A nanobody against the calponin-homology domain of Rng2

The starting design was a nanobody (VHH) set against a mostly loop surface of the calponin-homology domain of Rng2, a Ras GTPase-activating-like protein from Schizosaccharomyces pombe. Nothing was measured at the bench; structures and outcomes alike were computed.

Target sequence: LCRVDEAKKWIEECLGTDLGPTSTFEQSLRNGVVLALLVQKFQPDKLIKIFYSNELQFRHSDNINKFLDFIHGIGLPEIFHFELTDIYEGKNLPKVIYCIHALSYFL

Starting nanobody: QLQLVESGGGLVQAGGSMRLSCAASGSVSDVLIGWHRQAPGKQRELVAAIFEEIKIYDDSVKGRFTISRDNTKNTVYLQMNSLKVEDTAVYYCARVDESYYLQPTYWGQGTQVTVSS

The predicted pose of the binder on its target:
Amino acid sequence: LCRVDEAKKWIEECLGTDLGPTSTFEQSLRNGVVLALLVQKFQPDKLIKIFYSNELQFRHSDNINKFLDFIHGIGLPEIFHFELTDIYEGKNLPKVIYCIHALSYFL
Amino acid sequence: QLQLVESGGGLVQAGGSMRLSCAASGSVSDVLIGWHRQAPGKQRELVAAIFEEIKIYDDSVKGRFTISRDNTKNTVYLQMNSLKVEDTAVYYCARVDESYYLQPTYWGQGTQVTVSS
């Protein structure tokens, strides 16, 4: 949808990269790598460890938690937050998109 | 142990093109694979990296180099166009499982690229 494409384009601008088709973008968020890269972009002074490999799949939740800690720390209103299960288990990816969209206006 | 084998290096005239290949002993679809280079007397530096649809390029190679991957062959490619003498280096394929800012976990043996004027 329009908001998914807007969220994707905002992240592409922030990271200076192509994130692939909008049709696969929501699923691509589930390992938290993109979200953790955003955190690193906005906190360049505070290095974080990012887990890329599927052999470390259980550590993908650590990527997501870095993002959740970040949005809490900057004061994004909690109405816009999502739960780990919304993204890690793919239970409510639209809520994750809602959060990213809100974050783009908040920053 | 995971193996990464680079190939495709050699001698090329400035302005020319070359494609490097990195063949992996395991899947490349779910890991970050990067190309680094080391010019004589210099430290290794990131050239390009790919993870899923994310492609990262050093500023010195943007618009000239393209990273891509073929998941069916477990191979990552670096297409290098408009080569310059300053691109002369040993090029290493590297895998990143986890890192502070793209530091590699595993390295290949390297392949020499020499660009002559």
């Amino acid at each position: 949808l329009c908001r998914v494409d807007e969220a994707k384009k905002w992240i592409e601008e922030c990271l200076g990269t192509d994130l692939g088709p909008t049709s696969t973008f929501e699923q691509s968020l589930r390992n938290g790598v993109v979200l953790a890269l955003l955190v690193q972009k906005f906190q360049p002074d505070k290095l974080i460890k990012i887990f890329y490999s599927n052999e470390l799949q259980f550590r993908h939740s650590d990527n997501i938690n870095k993002f959740l800690d970040f949005i809490h720390g900057i004061g994004l209103p909690e109405i816009f937050h999502f739960e780990l299960t919304d993204i890690y288990e793919g239970k409510n990816l639209p809520k994750v998109i809602y959060c990213i969209h809100a974050l783009s206006y908040f920053l | 142990q995971l193996q990464l084998v680079e190939s495709g290096g050699g001698l090329v005239q400035a302005g020319g093109s070359m494609r490097l290949s990195c063949a992996a002993s395991g899947s490349v679809s779910d890991v970050l694979i990067g190309w680094h280079r080391q010019a004589p007397g210099k430290q290794r530096e990131l050239v390009a990296a790919i993870f899923e649809e994310i492609k990262i390029y050093d500023d010195s190679v943007k618009g000239r180099f393209t990273i891509s991957r073929d998941n069916t062959k477990n191979t990552v490619y670096l297409q290098m166009n408009s080569l310059k003498v300053e691109d002369t280096a040993v090029y290493y394929c590297a895998r990143v499982d986890e890192s502070y800012y793209l530091q590699p976990t595993y390295w290949g043996q390297g392949t020499q690229v020499t660009v002559s004027s």

Residues are numbered sequentially along each chain, not by an antibody scheme. In the binder's CDR3, Asp97 made backbone-to-backbone hydrogen bonds with target Tyr52 and Ser53, Ser99 did the same with target Ile50, and Tyr100 lay across target Leu47, Ile48 and Lys49. Binder Leu32, Phe51, Val96 and Leu102 gathered around target Tyr52. CDR1 met target Ser53 and Asn54, while CDR2 reached target Asn31, Val33 and the loop around Leu19. Each step mutated the parent, meaning the best binder up to that point.

Step 1. With Arg95→Tyr + Ser99→Thr + Leu102→Asp, all in CDR3, predicted affinity fell. Arg95 had formed a salt bridge with target Glu55, Ser99 had bonded to target Ile50, and Leu102 had rested on target Tyr52. The variant could not be placed reliably, so no single cause emerged. The parent was kept.

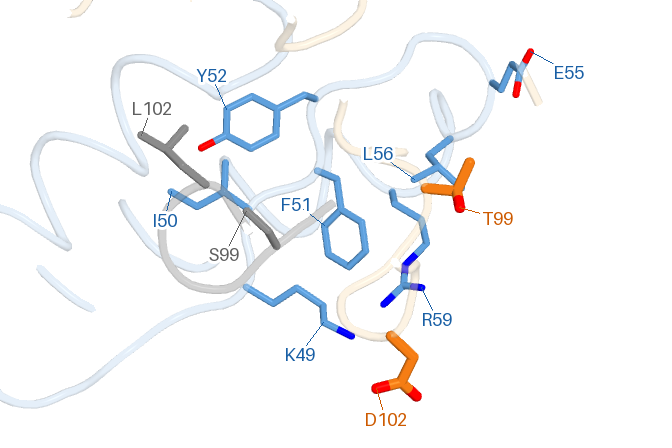
Ser99→Thr and Leu102→Asp laid onto the parent's pose near target Ile50 and Tyr52, with old side chains gray, new ones orange and target residues blue. The close-ups each come from a single predicted structure, whose polar contacts are dashed; a bond that most other predictions lack is treated as absent in the text.

Step 2. Val31→Tyr + Val96→Ser was favored by the calculation and became the parent. In CDR1, Tyr31 kept valine's contact with target Ser53, and its longer, polar side chain also reached target Glu55, adding a hydrogen bond. In CDR3, Ser96 stayed against target Tyr52. Elsewhere, binder Lys55 moved its backbone bond from target Thr17 to Asp18, binder Ile56 and Tyr101 met target Thr17 and Leu37 respectively, and binder Glu53 left target Leu19 and Gly20. Neither mutation was tested alone.

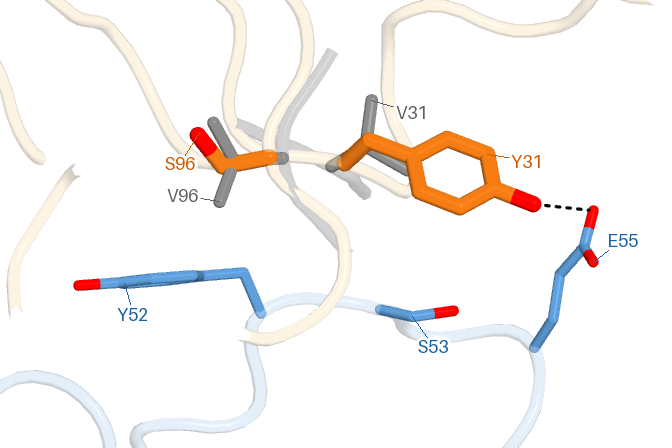
Val31→Tyr and Val96→Ser with target Tyr52, Ser53 and Glu55.

Step 3. Glu98→Asp in CDR3 left predicted affinity about level and was not adopted. The shorter acid stayed on target Phe51, lost target Lys49 and gained a hydrogen bond to the backbone of target Tyr52. Binder Tyr101 picked up target Gln40 and Ile48. The gains and the loss may have offset each other.

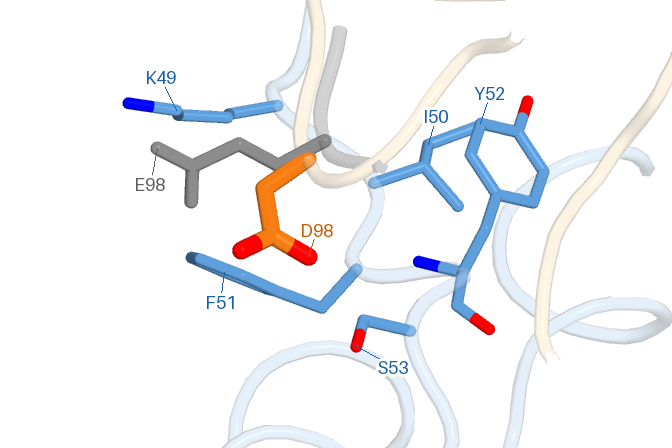
Glu98→Asp with target Lys49, Phe51 and Tyr52.

Step 4. Lys55→Pro + Ser99→Val + Tyr100→His was far inferior by the score and was dropped. No dependable complex was found. Lys55 and Ser99 had paired with the backbone of target Asp18 and Ile50, and Tyr100 had covered target Leu47 through Lys49. Proline restricts the backbone, valine adds a branch and histidine offers a smaller ring; any of these could have mattered.

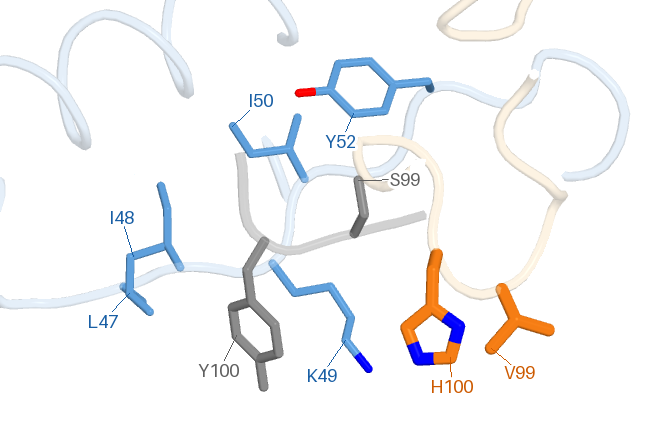
Tyr100→His and Ser99→Val laid onto the parent's pose beside target Leu47 through Ile50.

Step 5. Ser99→Met alone made predicted affinity fall steeply, and the parent stood. Serine had bonded to target Ile50 through its backbone, which methionine could in principle also do, yet the variant had no well-defined placement. The close approach of the two main chains probably left little room for a larger side chain.

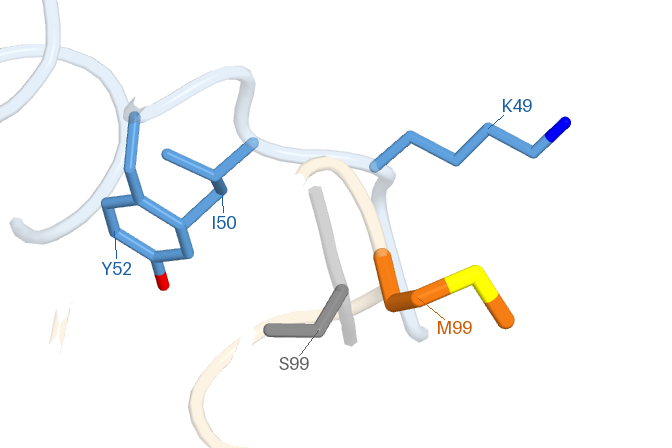
Ser99→Met with target Lys49, Ile50 and Tyr52.

Step 6. Tyr100→Asp was strongly disfavored by the calculation and was discarded. A broad ring lying on target Leu47, Ile48 and Lys49 gave way to a short acid, and the binding mode became uncertain. Despite the nearby lysine, this patch appeared to need packing surface more than negative charge.

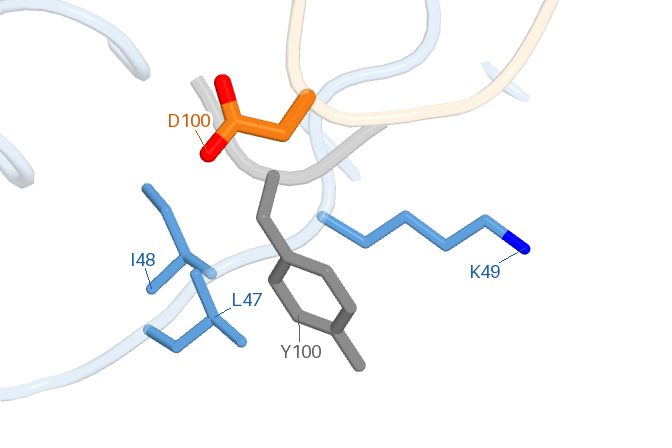
Tyr100→Asp with target Leu47, Ile48 and Lys49.

Step 7. Leu32→Tyr + Glu52→Tyr + Asp97→Leu, one mutation in each CDR, scored far below the parent, which stayed. Leu32 had touched target Tyr52, Glu52 had hydrogen-bonded to target Asn31 and Asn54, and Asp97 had paired with target Tyr52 and Ser53. Added bulk or lost polar groups may have been responsible, but there was no trustworthy structure to tell.

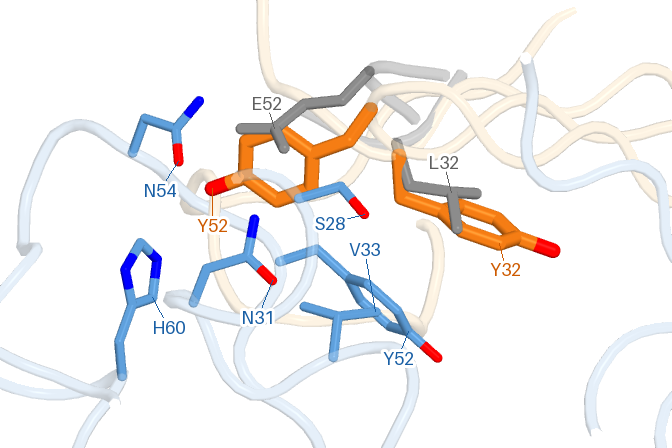
Glu52→Tyr and Leu32→Tyr laid onto the parent's pose near target Asn31, Tyr52 and Asn54.

Step 8. With Leu102→Pro in CDR3, predicted affinity rose, giving a new parent. The leucine had by then only grazed target Tyr52, proline made no persistent contact, and binder Tyr101 lost a backbone hydrogen bond to target Tyr52. The contacts did not explain the gain; proline may have steadied the loop.

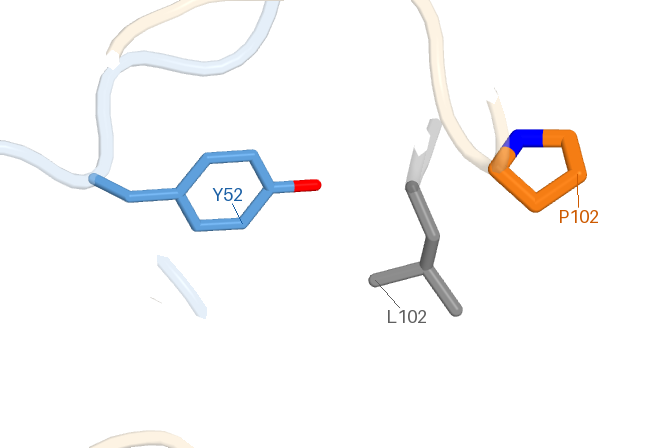
Leu102→Pro with target Tyr52.

Step 9. Ile56→Leu + Glu98→Asp + Thr105→Asp was superior by the score and was carried forward. Like their predecessors, Leu56 in CDR2 rested on target Thr17 and Asp98 on target Phe51, while position 105 in CDR3 had no lasting contact either way. Binder Phe51 lost touch with target Asn54. These contacts offered no clear reason for the gain, and Glu98→Asp alone had been neutral in an earlier parent.

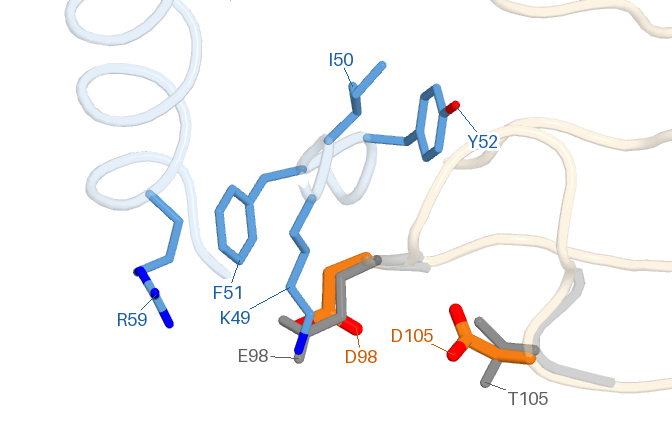
Glu98→Asp and Thr105→Asp with target Lys49, Phe51 and Arg59.

Step 10. Phe51→Asp in the binder's CDR2 sent predicted affinity sharply down and was rejected. The ring had nestled against target Asn31, Val33 and Tyr52, whereas the variant could not be positioned with confidence. Aspartate likely gave up that packing and brought a charge that was costly to bury.

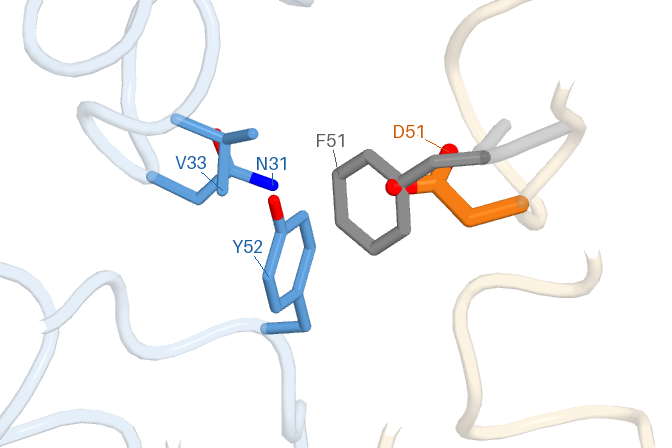
Binder Phe51→Asp with target Asn31, Val33 and Tyr52.

Step 11. Tyr101→Leu in CDR3 was favored by the calculation and joined the parent. Tyrosine had leaned on target Leu37; leucine only brushed target Ile48 and Tyr52. Binder Ile54 and Leu56 now reached target Leu37, and binder Glu53 regained target Leu19. Binder Asp30 lost its packing and backbone bond with target Asn54, and binder Lys55 its bond with target Asp18. The smaller residue may have let CDR2 settle onto the nonpolar side of the target helix.

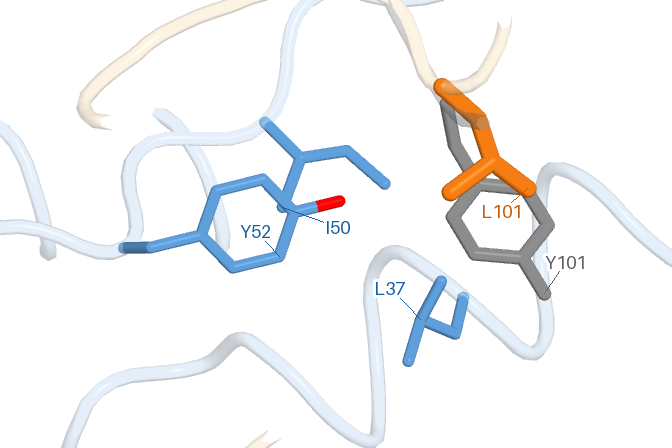
Tyr101→Leu with target Leu37, Ile50 and Tyr52.

Step 12. Asp97→Phe proved far inferior by the score and was not kept. The backbone bonds to target Tyr52 and Ser53 survived, so the contacts did not account for the loss. A small polar side chain may have supported the shape of CDR3 better than a bulky nonpolar one.

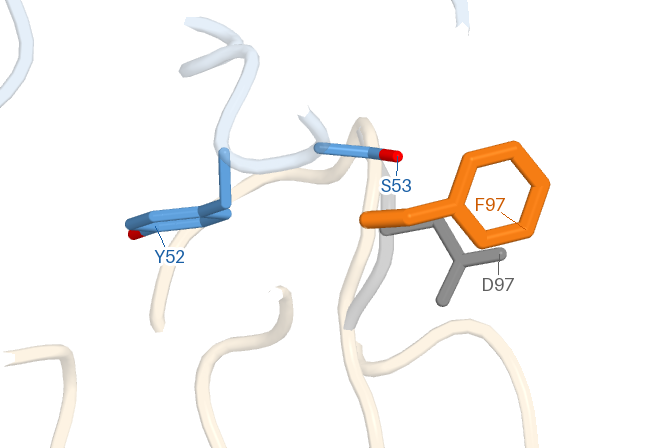
Asp97→Phe with target Tyr52 and Ser53.

Step 13. After Ser96→Arg, predicted affinity fell a long way, leaving the parent unchanged. Both valine and serine had fitted against target Tyr52, but arginine yielded no credible complex. It was probably too long, or too charged, for that space.

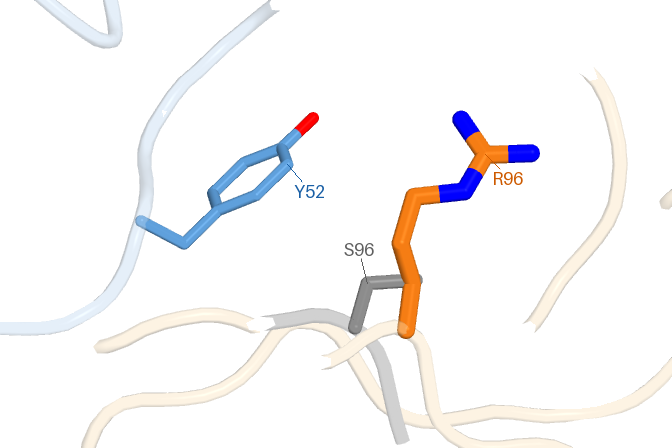
Ser96→Arg with target Tyr52.

Step 14. Lys55→Thr + Asp98→Met + Ser99→Trp was heavily disfavored by the calculation and was set aside. The parent residues had hydrogen-bonded to target Thr17, Tyr52 and Ile50, respectively; the variant's placement was unresolved. Crowding at position 99 would agree with step 5, though the other mutations could have contributed.

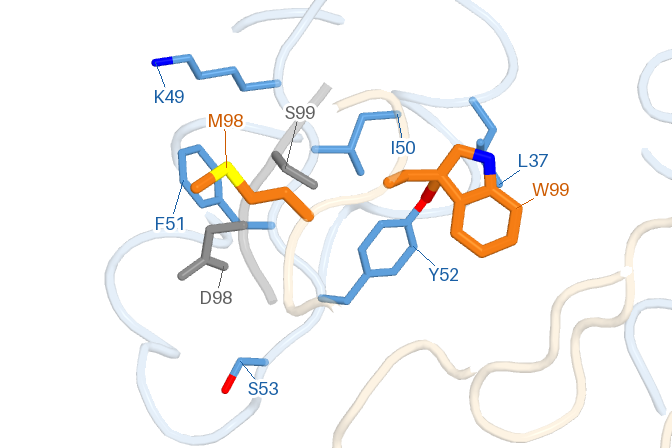
Asp98→Met and Ser99→Trp with target Ile50, Phe51 and Tyr52.

Step 15. Ser99→Tyr caused a large fall in predicted affinity and was dropped. Where serine had paired with target Ile50, tyrosine gave no reliable arrangement. As with methionine, lack of room was the likely reason.

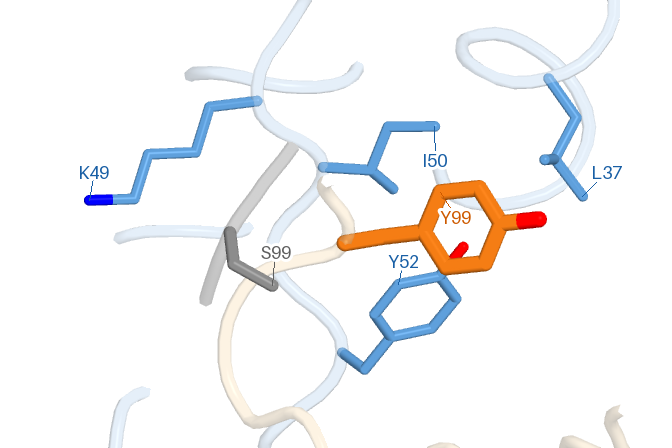
Ser99→Tyr with target Leu37, Lys49, Ile50 and Tyr52.

Step 16. Pro102→Asn was inferior by the score, so proline remained. In this parent its ring rested against target Leu47, while asparagine held no stable contact. The mutation plausibly cost both nonpolar packing and loop stiffness.

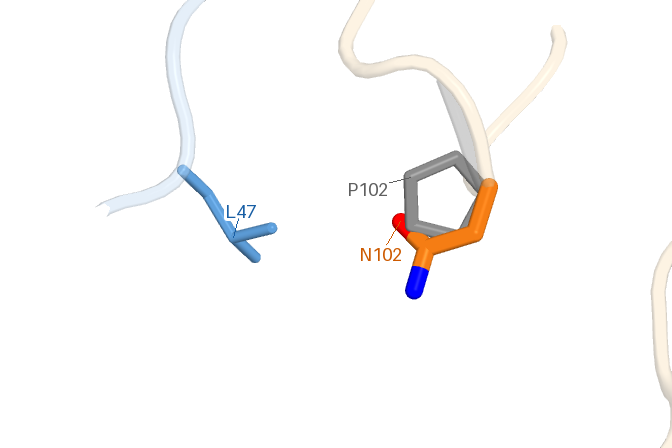
Pro102→Asn with target Leu47.

Step 17. Gln103→Met in CDR3 scored about the same as the parent, which was retained. Both side chains merely skimmed target Leu47, suggesting a peripheral position where polarity mattered little.

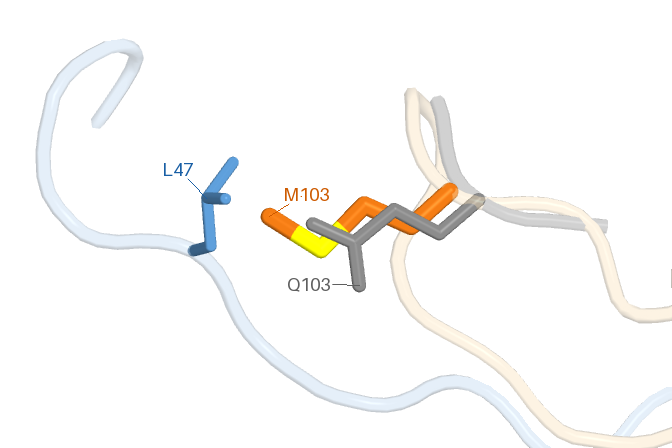
Gln103→Met with target Leu47.

The best design was the one made in step 11, with a predicted affinity far above that of the start and a confidently modelled interface. It carried Val31→Tyr + Ile56→Leu + Val96→Ser + Glu98→Asp + Tyr101→Leu + Leu102→Pro + Thr105→Asp.

Final nanobody: QLQLVESGGGLVQAGGSMRLSCAASGSVSDYLIGWHRQAPGKQRELVAAIFEEIKLYDDSVKGRFTISRDNTKNTVYLQMNSLKVEDTAVYYCARSDDSYLPQPDYWGQGTQVTVSS

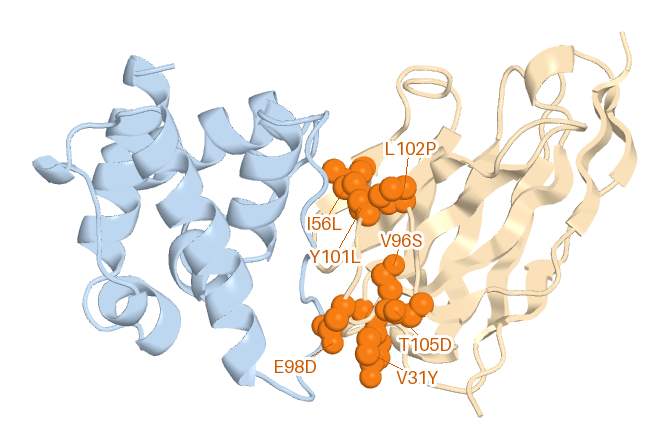
The whole final complex, with the target pale blue, the binder pale orange and side chains that differ from the start as orange spheres.

Against this target, the predictions favored a CDR3 whose backbone paired with target Ile50, Tyr52 and Ser53, with aspartate at binder position 97 and a small serine at 99. They favored aromatic rings over aspartate at binder 51, against target Val33 and Tyr52, and at binder 100, across target Leu47 through Lys49. Binder Leu32 and a compact residue at 96 completed the packing around target Tyr52. In the preferred CDR2, aliphatic Ile54 and Leu56 covered the target helix at Val34 and Leu37, while Glu52 and Lys55 hydrogen-bonded to target Asn31 and Thr17. Binder Leu101 and Pro102 were each favored as single mutations, whereas the other retained changes were favored only in groups. The predictions argued against bulk at binder 97 or 99, a long charged side chain at 96, and an acid in place of the ring at 51 or 100.